Target, carboxy-S-adenosyl-L-methionine synthase from Dichelobacter nodosus: MNEFFRDDIFNRPQNVVDFRFDERTAAVFPDMIHRSIPAYASLLHMLGVIAGTYVQEGDHIYDLGCSLGGATLSLSRFIPKTAHITAVDSSPAMVQRFRAYVEGAALHHIEVLEADIIHLPLKSSRVIVMNFVLQFIPPPARDALIAKIYQALTEGGILLLAEKTQPEDDLLRTWHEAFKASQGYSALAIAQKREALENVMKIETETAERVRLQAAGFRRVLPYFQGMMFKAWVAIK

Starting design, a 65-residue minibinder with two helices: SFFFDDDDDDELEAYKEFLEEVFEDLQDELEEFEENGEELSPEEAKEFWSMFNAVGEEYSYVTDS

Predicted structure:
């Protein structure tokens, strides 16, 4: 009599008691919960290094979908302090927390903006980052968003794009689950809630992403990272 | 510890402490939800668990770099 599990558990209102994970999920340290992306620290480091080779004094940068600011801070390490970063996220909670951090740390070259990037007009920028964000954008809006980014980039500017891609082989899914297990996932309930979040992603193949970038006008698209099905590219205008 | 790039080390440590504070806040919120019997809409639940995911991924940046 275990047929009560429903695929739509996260698609309707729930009492918090009914929404409760195993108590072990609430006690797990953050560094054990979220190492789902292999070598994420190396990806962020490389992203910052690459951006630093393009950004000049006074240039503008976007971090679109900045979350809690990891990519923004990596950018900040490798660019001139006269360059300006606009970190954008649609989540009020993400923005409130990261903005408070930026203000408290007196990082005057960083602005944190609450906005929907689908509708946000973009100012002219040397570098635009979209780090594991496009997979959450509704597929019908993706072409227009990438085209808007292309138009906002200065000539020779770059888009730094990272995505979870559709795995080329089912073994990648198996290996990725083994990777997550090796990172200290201690409870099935964490994995179930994490998988439910991933089920709202609309992932695409690498080929589809490259076609979209080329259609927007990007002539050179170079890979700079791959960790299983997680891939990142530099798209050069 | 070494003192190469002292400003970078201080910044990463401050960011690490920021992420730890966010995680503690999320744990407190979860405990309050449980104690008050609060119900989250699907969108509220997605937002909440997105924050946990973000903390974990960003924390790997400050501990592995």
């Amino acid at each position: 009599m275990n047929e009560f599990f429903r695929d739509d558990i996260f698609n309707r209102p729930q009492n918090v008691v009914d929404f409760r994970f195993d108590e072990r999920t609430a006690a797990v340290f953050p560094d054990m919960i979220h190492r789902s992306i292999p070598a994420y620290a190396s990806l962020l480091h490389m992203l910052g290094v690459i951006a630093g080779t393009y950004v000049q004094e006074g240039d503008h940068i976007y971090d679109l979908g900045c979350s809690l600011g990891g990519a923004t801070l990596s950018l900040s390490r490798f660019i001139p302090k006269t360059a300006h970063i606009t970190a954008v996220d649609s989540s009020p909670a993400m923005v409130q927390r990261f903005r408070a951090y930026v203000e408290g740390a007196a990082l005057h070259h960083i602005e944190v903006l609450e906005a929907d990037i689908i509708h946000l007009p973009l100012k002219s920028s040397r570098v635009i980052v979209m780090n594991f964000v496009l997979q959450f954008i509704p597929p019908p809006a993706r072409d227009a968003l990438i085209a808007k980014i292309y138009q906002a980039l200065t000539e020779g500017g770059i888009l730094l794009l990272a995505e979870k891609t559709q795995p080329e082989d089912d073994l990648l899914r198996t290996w990725h689950e083994a990777f997550k297990a090796s990172q200290g996932y201690s409870a099935l309930a964490i994995a179930q809630k994490r998988e439910a979040l991933e089920n709202v992603m609309k992932i695409e193949t690498e080929t589809a992403e490259r076609v979209r970038l080329q259609a927007a006008g990007f002539r050179r698209v170079l890979p700079y990272f791959q960790g299983m099905m997680f891939k990142a590219w530099v798209a050069i205008k | 510890s070494f003192f190469f790039d002292d400003d970078d080390d201080d910044e990463l440590e401050a960011y690490k402490e920021f992420l730890e504070e966010v995680f503690e806040d999320l744990q407190d919120e979860l405990e309050e939800f449980e104690e008050n019997g609060e119900e989250l809409s699907p969108e509220e639940a997605k937002e909440f668990w997105s924050m946990f995911n973000a903390v974990g991924e960003e924390y790997s940046y400050v501990t592995d770099s």

The target's site centres on the Leu68–Gly70 loop, which offers backbone hydrogen bonds. Helices add nonpolar surface from Tyr40, Leu73, Met94 and Tyr101, and positive charge from Arg77 and Arg97. All structures here are computational predictions, and every outcome is computed from their interfaces rather than measured.

Problem: What does Tyr15Ser + Ser50Tyr do to the starting binder?

Solution: The mutant ranks far lower. In helix 1, Tyr15 hydrogen-bonds to the backbone of target Leu68 and Gly70 and rests against Leu73 and Tyr101, whereas serine makes only a backbone hydrogen bond to Tyr101. In helix 2, Tyr50 reaches the target's N-terminus, apparently too little to offset the lost ring.

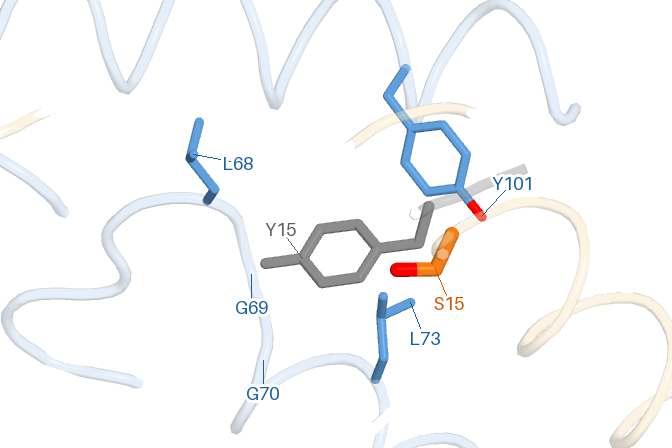
Tyr15Ser beside target Leu68, Gly70, Leu73 and Tyr101, with the old side chain gray, the new one orange and target residues blue. The close-ups each come from a single predicted structure, whose polar contacts are dashed; a bond that most other predictions lack is treated as absent in the text.

Problem: How does Gln27Trp + Tyr59Arg compare with the start?

Solution: It ranks about level. Trp27 in helix 1 finds target Phe21, Phe29 and Pro30, while Arg59 in helix 2 loosens the contact with target Asp31. Binder Glu57 also loses its hydrogen bonds to target Ser36, so gains and losses may cancel.

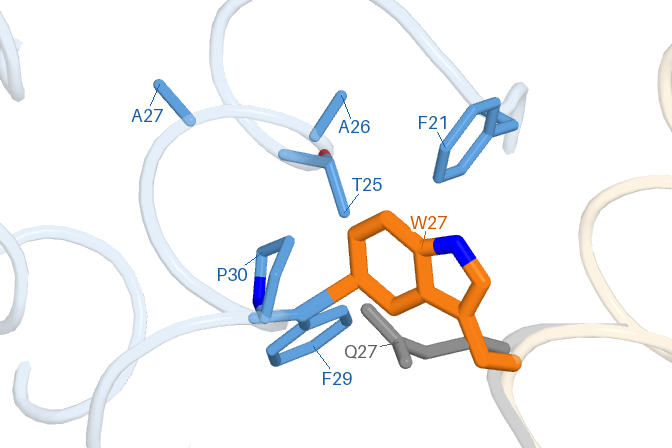
Gln27Trp with target Phe21, Ala26, Phe29 and Pro30.

Problem: What follows from Phe33Met + Ser41Tyr + Asp64Phe?

Solution: The modelled interface deteriorates. Tyr41, in the connecting loop, meets target Asn11 to Pro13, and Met33 hardly engages. Phe64 lies against target Asp31 and His34 but gives up aspartate's salt bridge to target Arg35, one possible cost among several as the binder shifts.

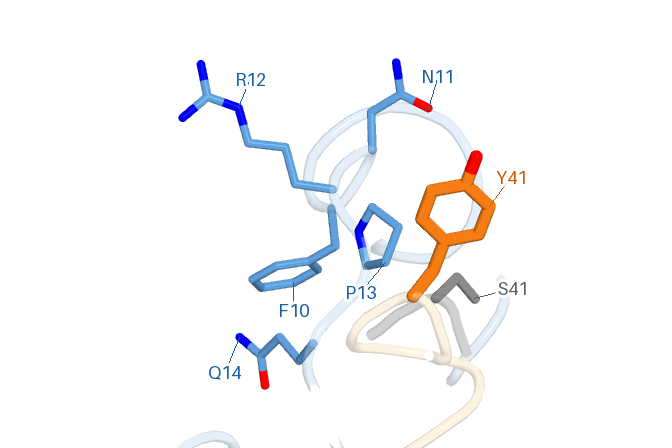
Ser41Tyr with target Asn11, Arg12 and Pro13.

Problem: Where does Tyr15Leu + Asn53Val + Val55Phe rank?

Solution: Far below the start. The mutant cannot be placed reliably, so its contacts are unknown. Leucine lacks the hydroxyl of Tyr15, and valine cannot reproduce the hydrogen bonds from Asn53 to target His34 and Arg194, but no single swap can be blamed.

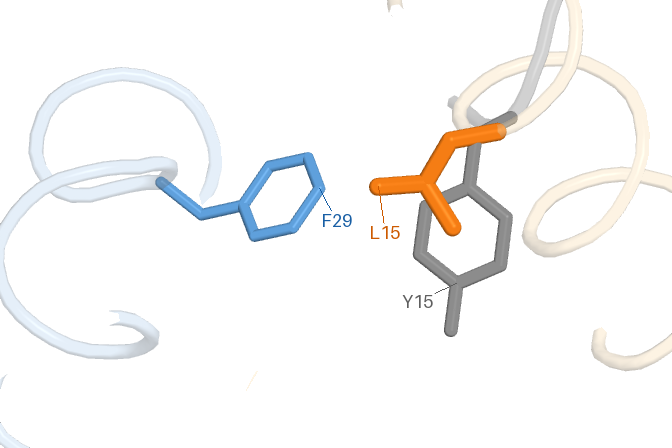
Tyr15Leu near target Phe29, with the old binder laid onto the new pose.

Problem: What is the effect of Ala45Tyr + Met51Trp, both in helix 2?

Solution: The pair is computed to be unfavorable. Tyr45 adds hydrogen bonds to target Arg20 and Gln192. Trp51 keeps methionine's contacts with target Ala93, Met94 and Arg97 but leaves Leu68, and binder Glu29 loses its salt bridge to Arg97. The large ring may crowd this patch.

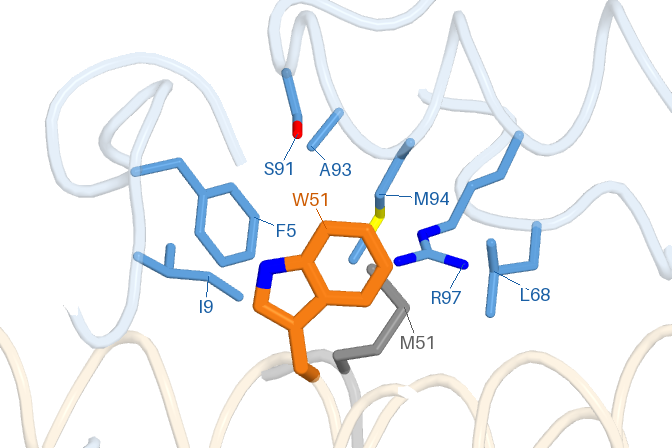
Met51Trp among target Ile9, Leu68, Ala93, Met94 and Arg97.

Problem: How does Phe23Leu + Pro42Asp + Phe52Leu fare?

Solution: The ranking hardly moves. Both leucines find nonpolar partners, Leu23 at target Phe29 and Ile33, and Leu52 at Phe29 and Met32. Asp42, however, brings a like charge near target Asp8, which may offset any benefit.

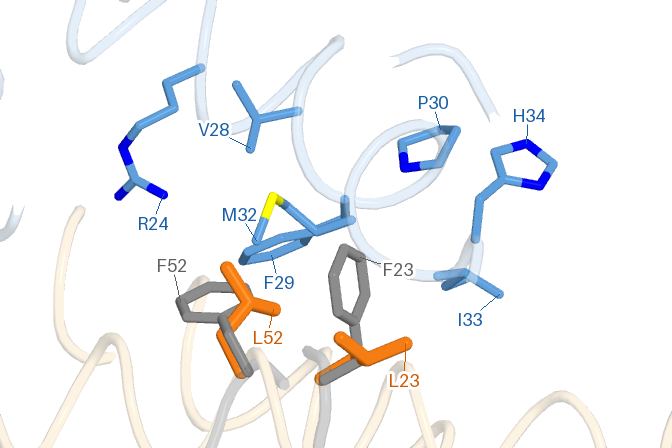
Phe23Leu and Phe52Leu with target Phe29, Met32 and Ile33.

Problem: What happens with Glu39Val + Trp49Tyr + Met51Trp + Phe52Ser?

Solution: This mutant scores far below the start. Val39 stays peripheral, Tyr49 extends from target Phe19 to Met32, Lys193 and Leu197, and Ser52 touches target Phe29 without the former backbone bond to His34. Trp51 again loses target Leu68, which suggests a poor fit, though it is never tested alone.

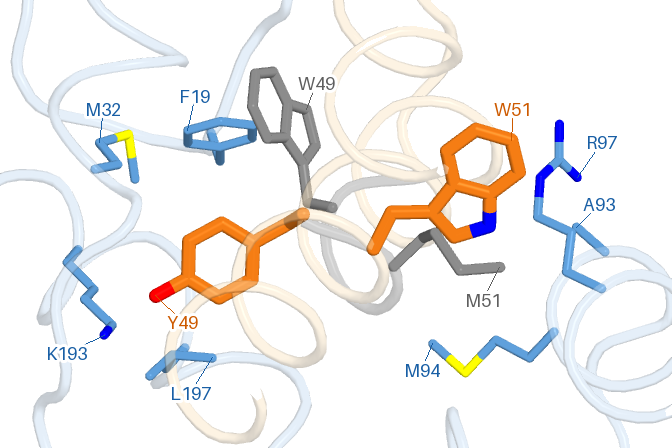
Trp49Tyr and Met51Trp with target Phe19, Met32, Met94 and Arg97.

Problem: How does Gln27Met + Glu44Gln + Trp49Ala + Glu57Asn compare?

Solution: It ranks slightly higher and becomes the current lead. In helix 2, Asn57 keeps contact with target Tyr40 but drops glutamate's bonds to Ser36 and Arg194. Ala49 leaves target Phe19, and Met27 and Gln44 have no lasting partners. Binder Glu58 and Tyr61 now engage Tyr40, perhaps repaying these losses.

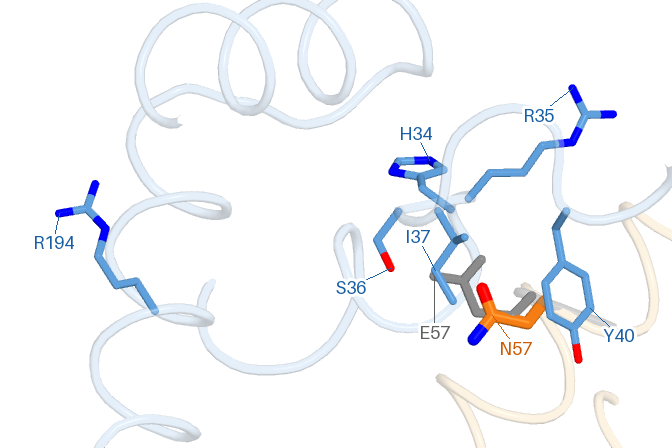
Glu57Asn with target Ser36, Ile37, Tyr40 and Arg194.

Problem: What does Glu58Asp + Asp64Ser do to the current lead?

Solution: The modelled interface improves slightly, and both swaps are kept. Asp58 loses a hydrogen bond to target Tyr40, but retains the one to the Gly70 backbone and nestles against that glycine. The shorter acid may suit the loop better. Ser64 gives up the salt bridge to target Arg35, which therefore seems dispensable.

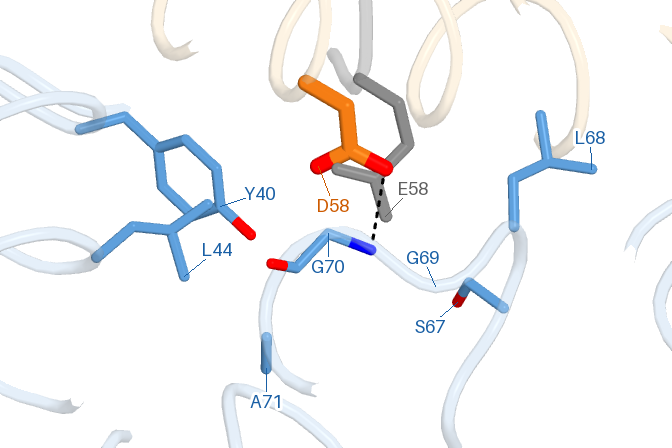
Glu58Asp beside target Tyr40, Gly69 and Gly70.

Problem: Where does Phe2Asp + Glu11Leu rank?

Solution: It scores slightly above the current lead and replaces it. Neither residue at binder position 2 has a stable contact. In helix 1, Leu11 touches target Leu107 as well as Leu73, and a nonpolar side chain plausibly suits these leucines better than a charged one.

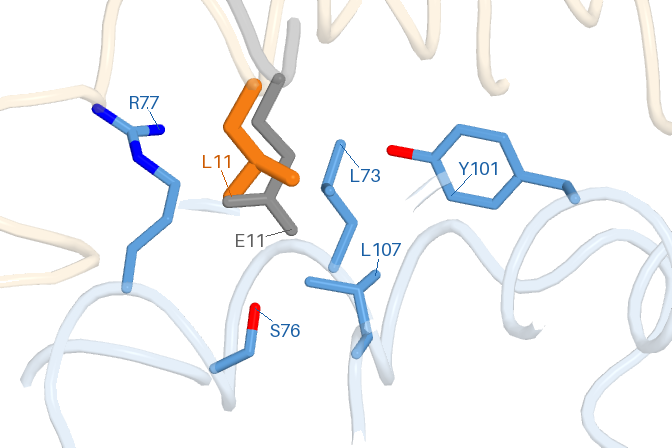
Glu11Leu with target Leu73 and Leu107.

Problem: What comes of Asp2Phe + Ala14Gly + Leu40Ile + Asn57Gln?

Solution: The set is computed to be neutral and is not kept. Phe2 reaches target Phe78, Ile40 meets target Arg24, and Gln57 hydrogen-bonds to target His34 and Tyr40. Gly14, like alanine, only grazes target Tyr101. The contacts do not explain why these additions bring no gain.

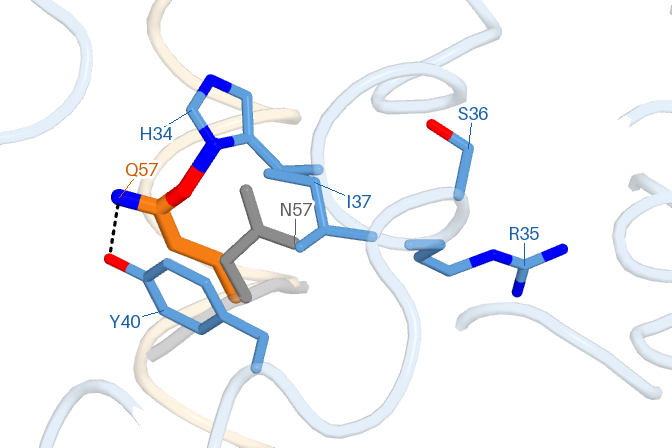
Asn57Gln with target His34 and Tyr40.

Problem: How does Phe4Leu + Val55Ala + Asn57Leu + Ser65Gln fare?

Solution: It roughly ties with the current lead, which stays. Leu57 rests on target Tyr40 as asparagine does, while Leu4 and Ala55 are marginal. At the binder's C-terminus, Gln65 gains hydrogen bonds to target His45 and Arg77, possibly balanced by contacts lost at target Ile33 and Arg35.

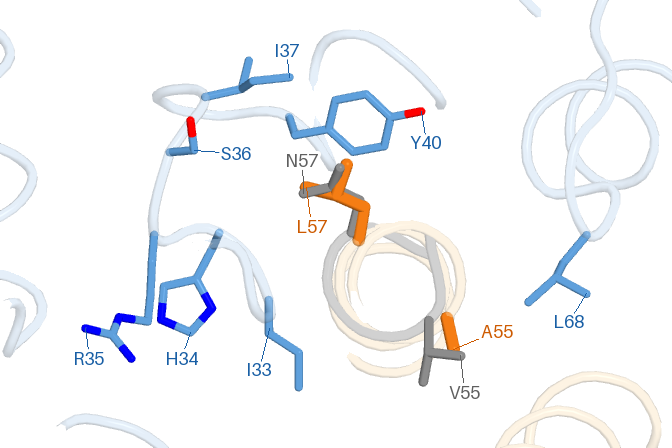
Asn57Leu and Val55Ala with target Tyr40 and Leu68.

Problem: What is the effect of Ala14Ser + Met51Ile + Ser65Gln?

Solution: The mutant ranks higher and becomes the current lead. Ser14 adds a hydroxyl and a hydrogen bond to target Tyr101. The compact Ile51 keeps target Met94 while releasing Arg97, and Gln65 again bonds to target His45 and Arg77. Since Gln65 also appears in a tie, the other swaps may matter, but none is isolated.

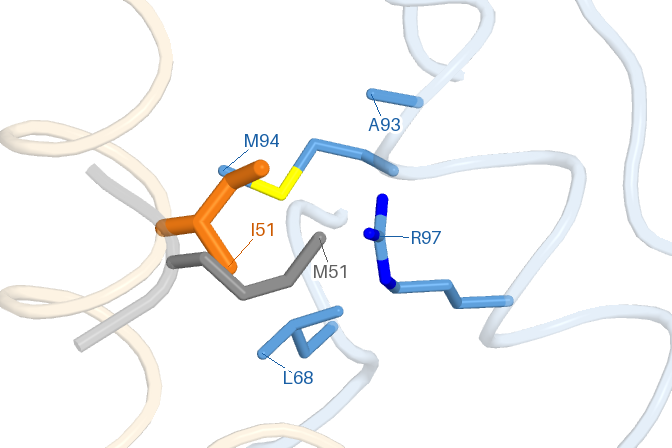
Met51Ile with target Leu68, Ala93, Met94 and Arg97.

Problem: What does Asn53Ser + Val55Ala change?

Solution: The modelled interface rates about the same, and neither helix 2 swap is kept. Ser53 gains a hydrogen bond to the backbone of target Met32, while binder Tyr61 loses one to target Ser74, perhaps an even trade. Ala55, like valine, merely brushes target Leu68.

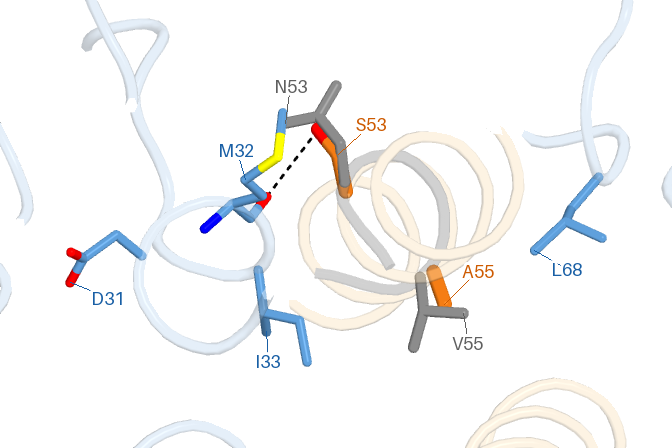
Asn53Ser and Val55Ala with target Asp31, Met32 and Leu68.

The best design carries Phe2Asp + Glu11Leu + Ala14Ser + Gln27Met + Glu44Gln + Trp49Ala + Met51Ile + Glu57Asn + Glu58Asp + Asp64Ser + Ser65Gln. It ranks far higher than the start, and its interface is predicted with confidence.

Final sequence: SDFFDDDDDDLLESYKEFLEEVFEDLMDELEEFEENGEELSPEQAKEFASIFNAVGNDYSYVTSQ

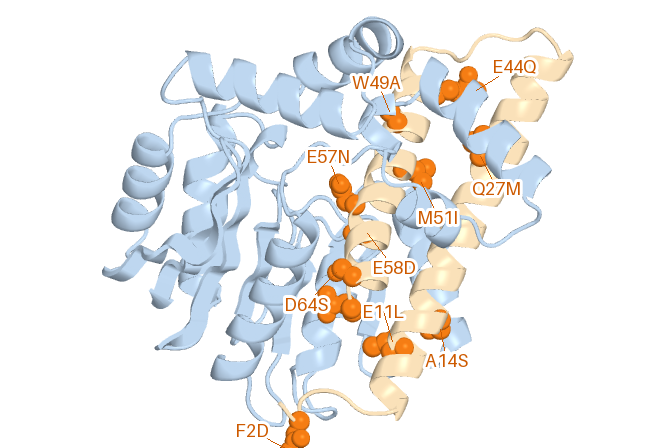
The final complex, with the target pale blue, the binder pale orange and side chains that differ from the start as orange spheres.

The predictions favor a binder that holds the target's Leu68–Gly70 loop from both helices. Helix 1 supplies Tyr15, with a hydroxyl for the loop backbone and a ring for target Leu73 and Tyr101. Around it, the models favor aromatic Phe18, nonpolar Leu11 and small, polar Ser14, with the acids Asp8 and Glu29 facing target Arg77 and Arg97.

Helix 2 supplies a short acid at 58 for target Gly70, a compact nonpolar residue at 51 for target Met94, and Tyr61 to bond with target Ser74 and Arg77. Just beyond it, polar Gln65 reaches target His45. Binder position 57 appears tolerant. Mutants that replace Tyr15 or put tryptophan at 51 all rank lower, though always with other swaps present, and extra aromatic contacts at the rim bring no reliable predicted gain.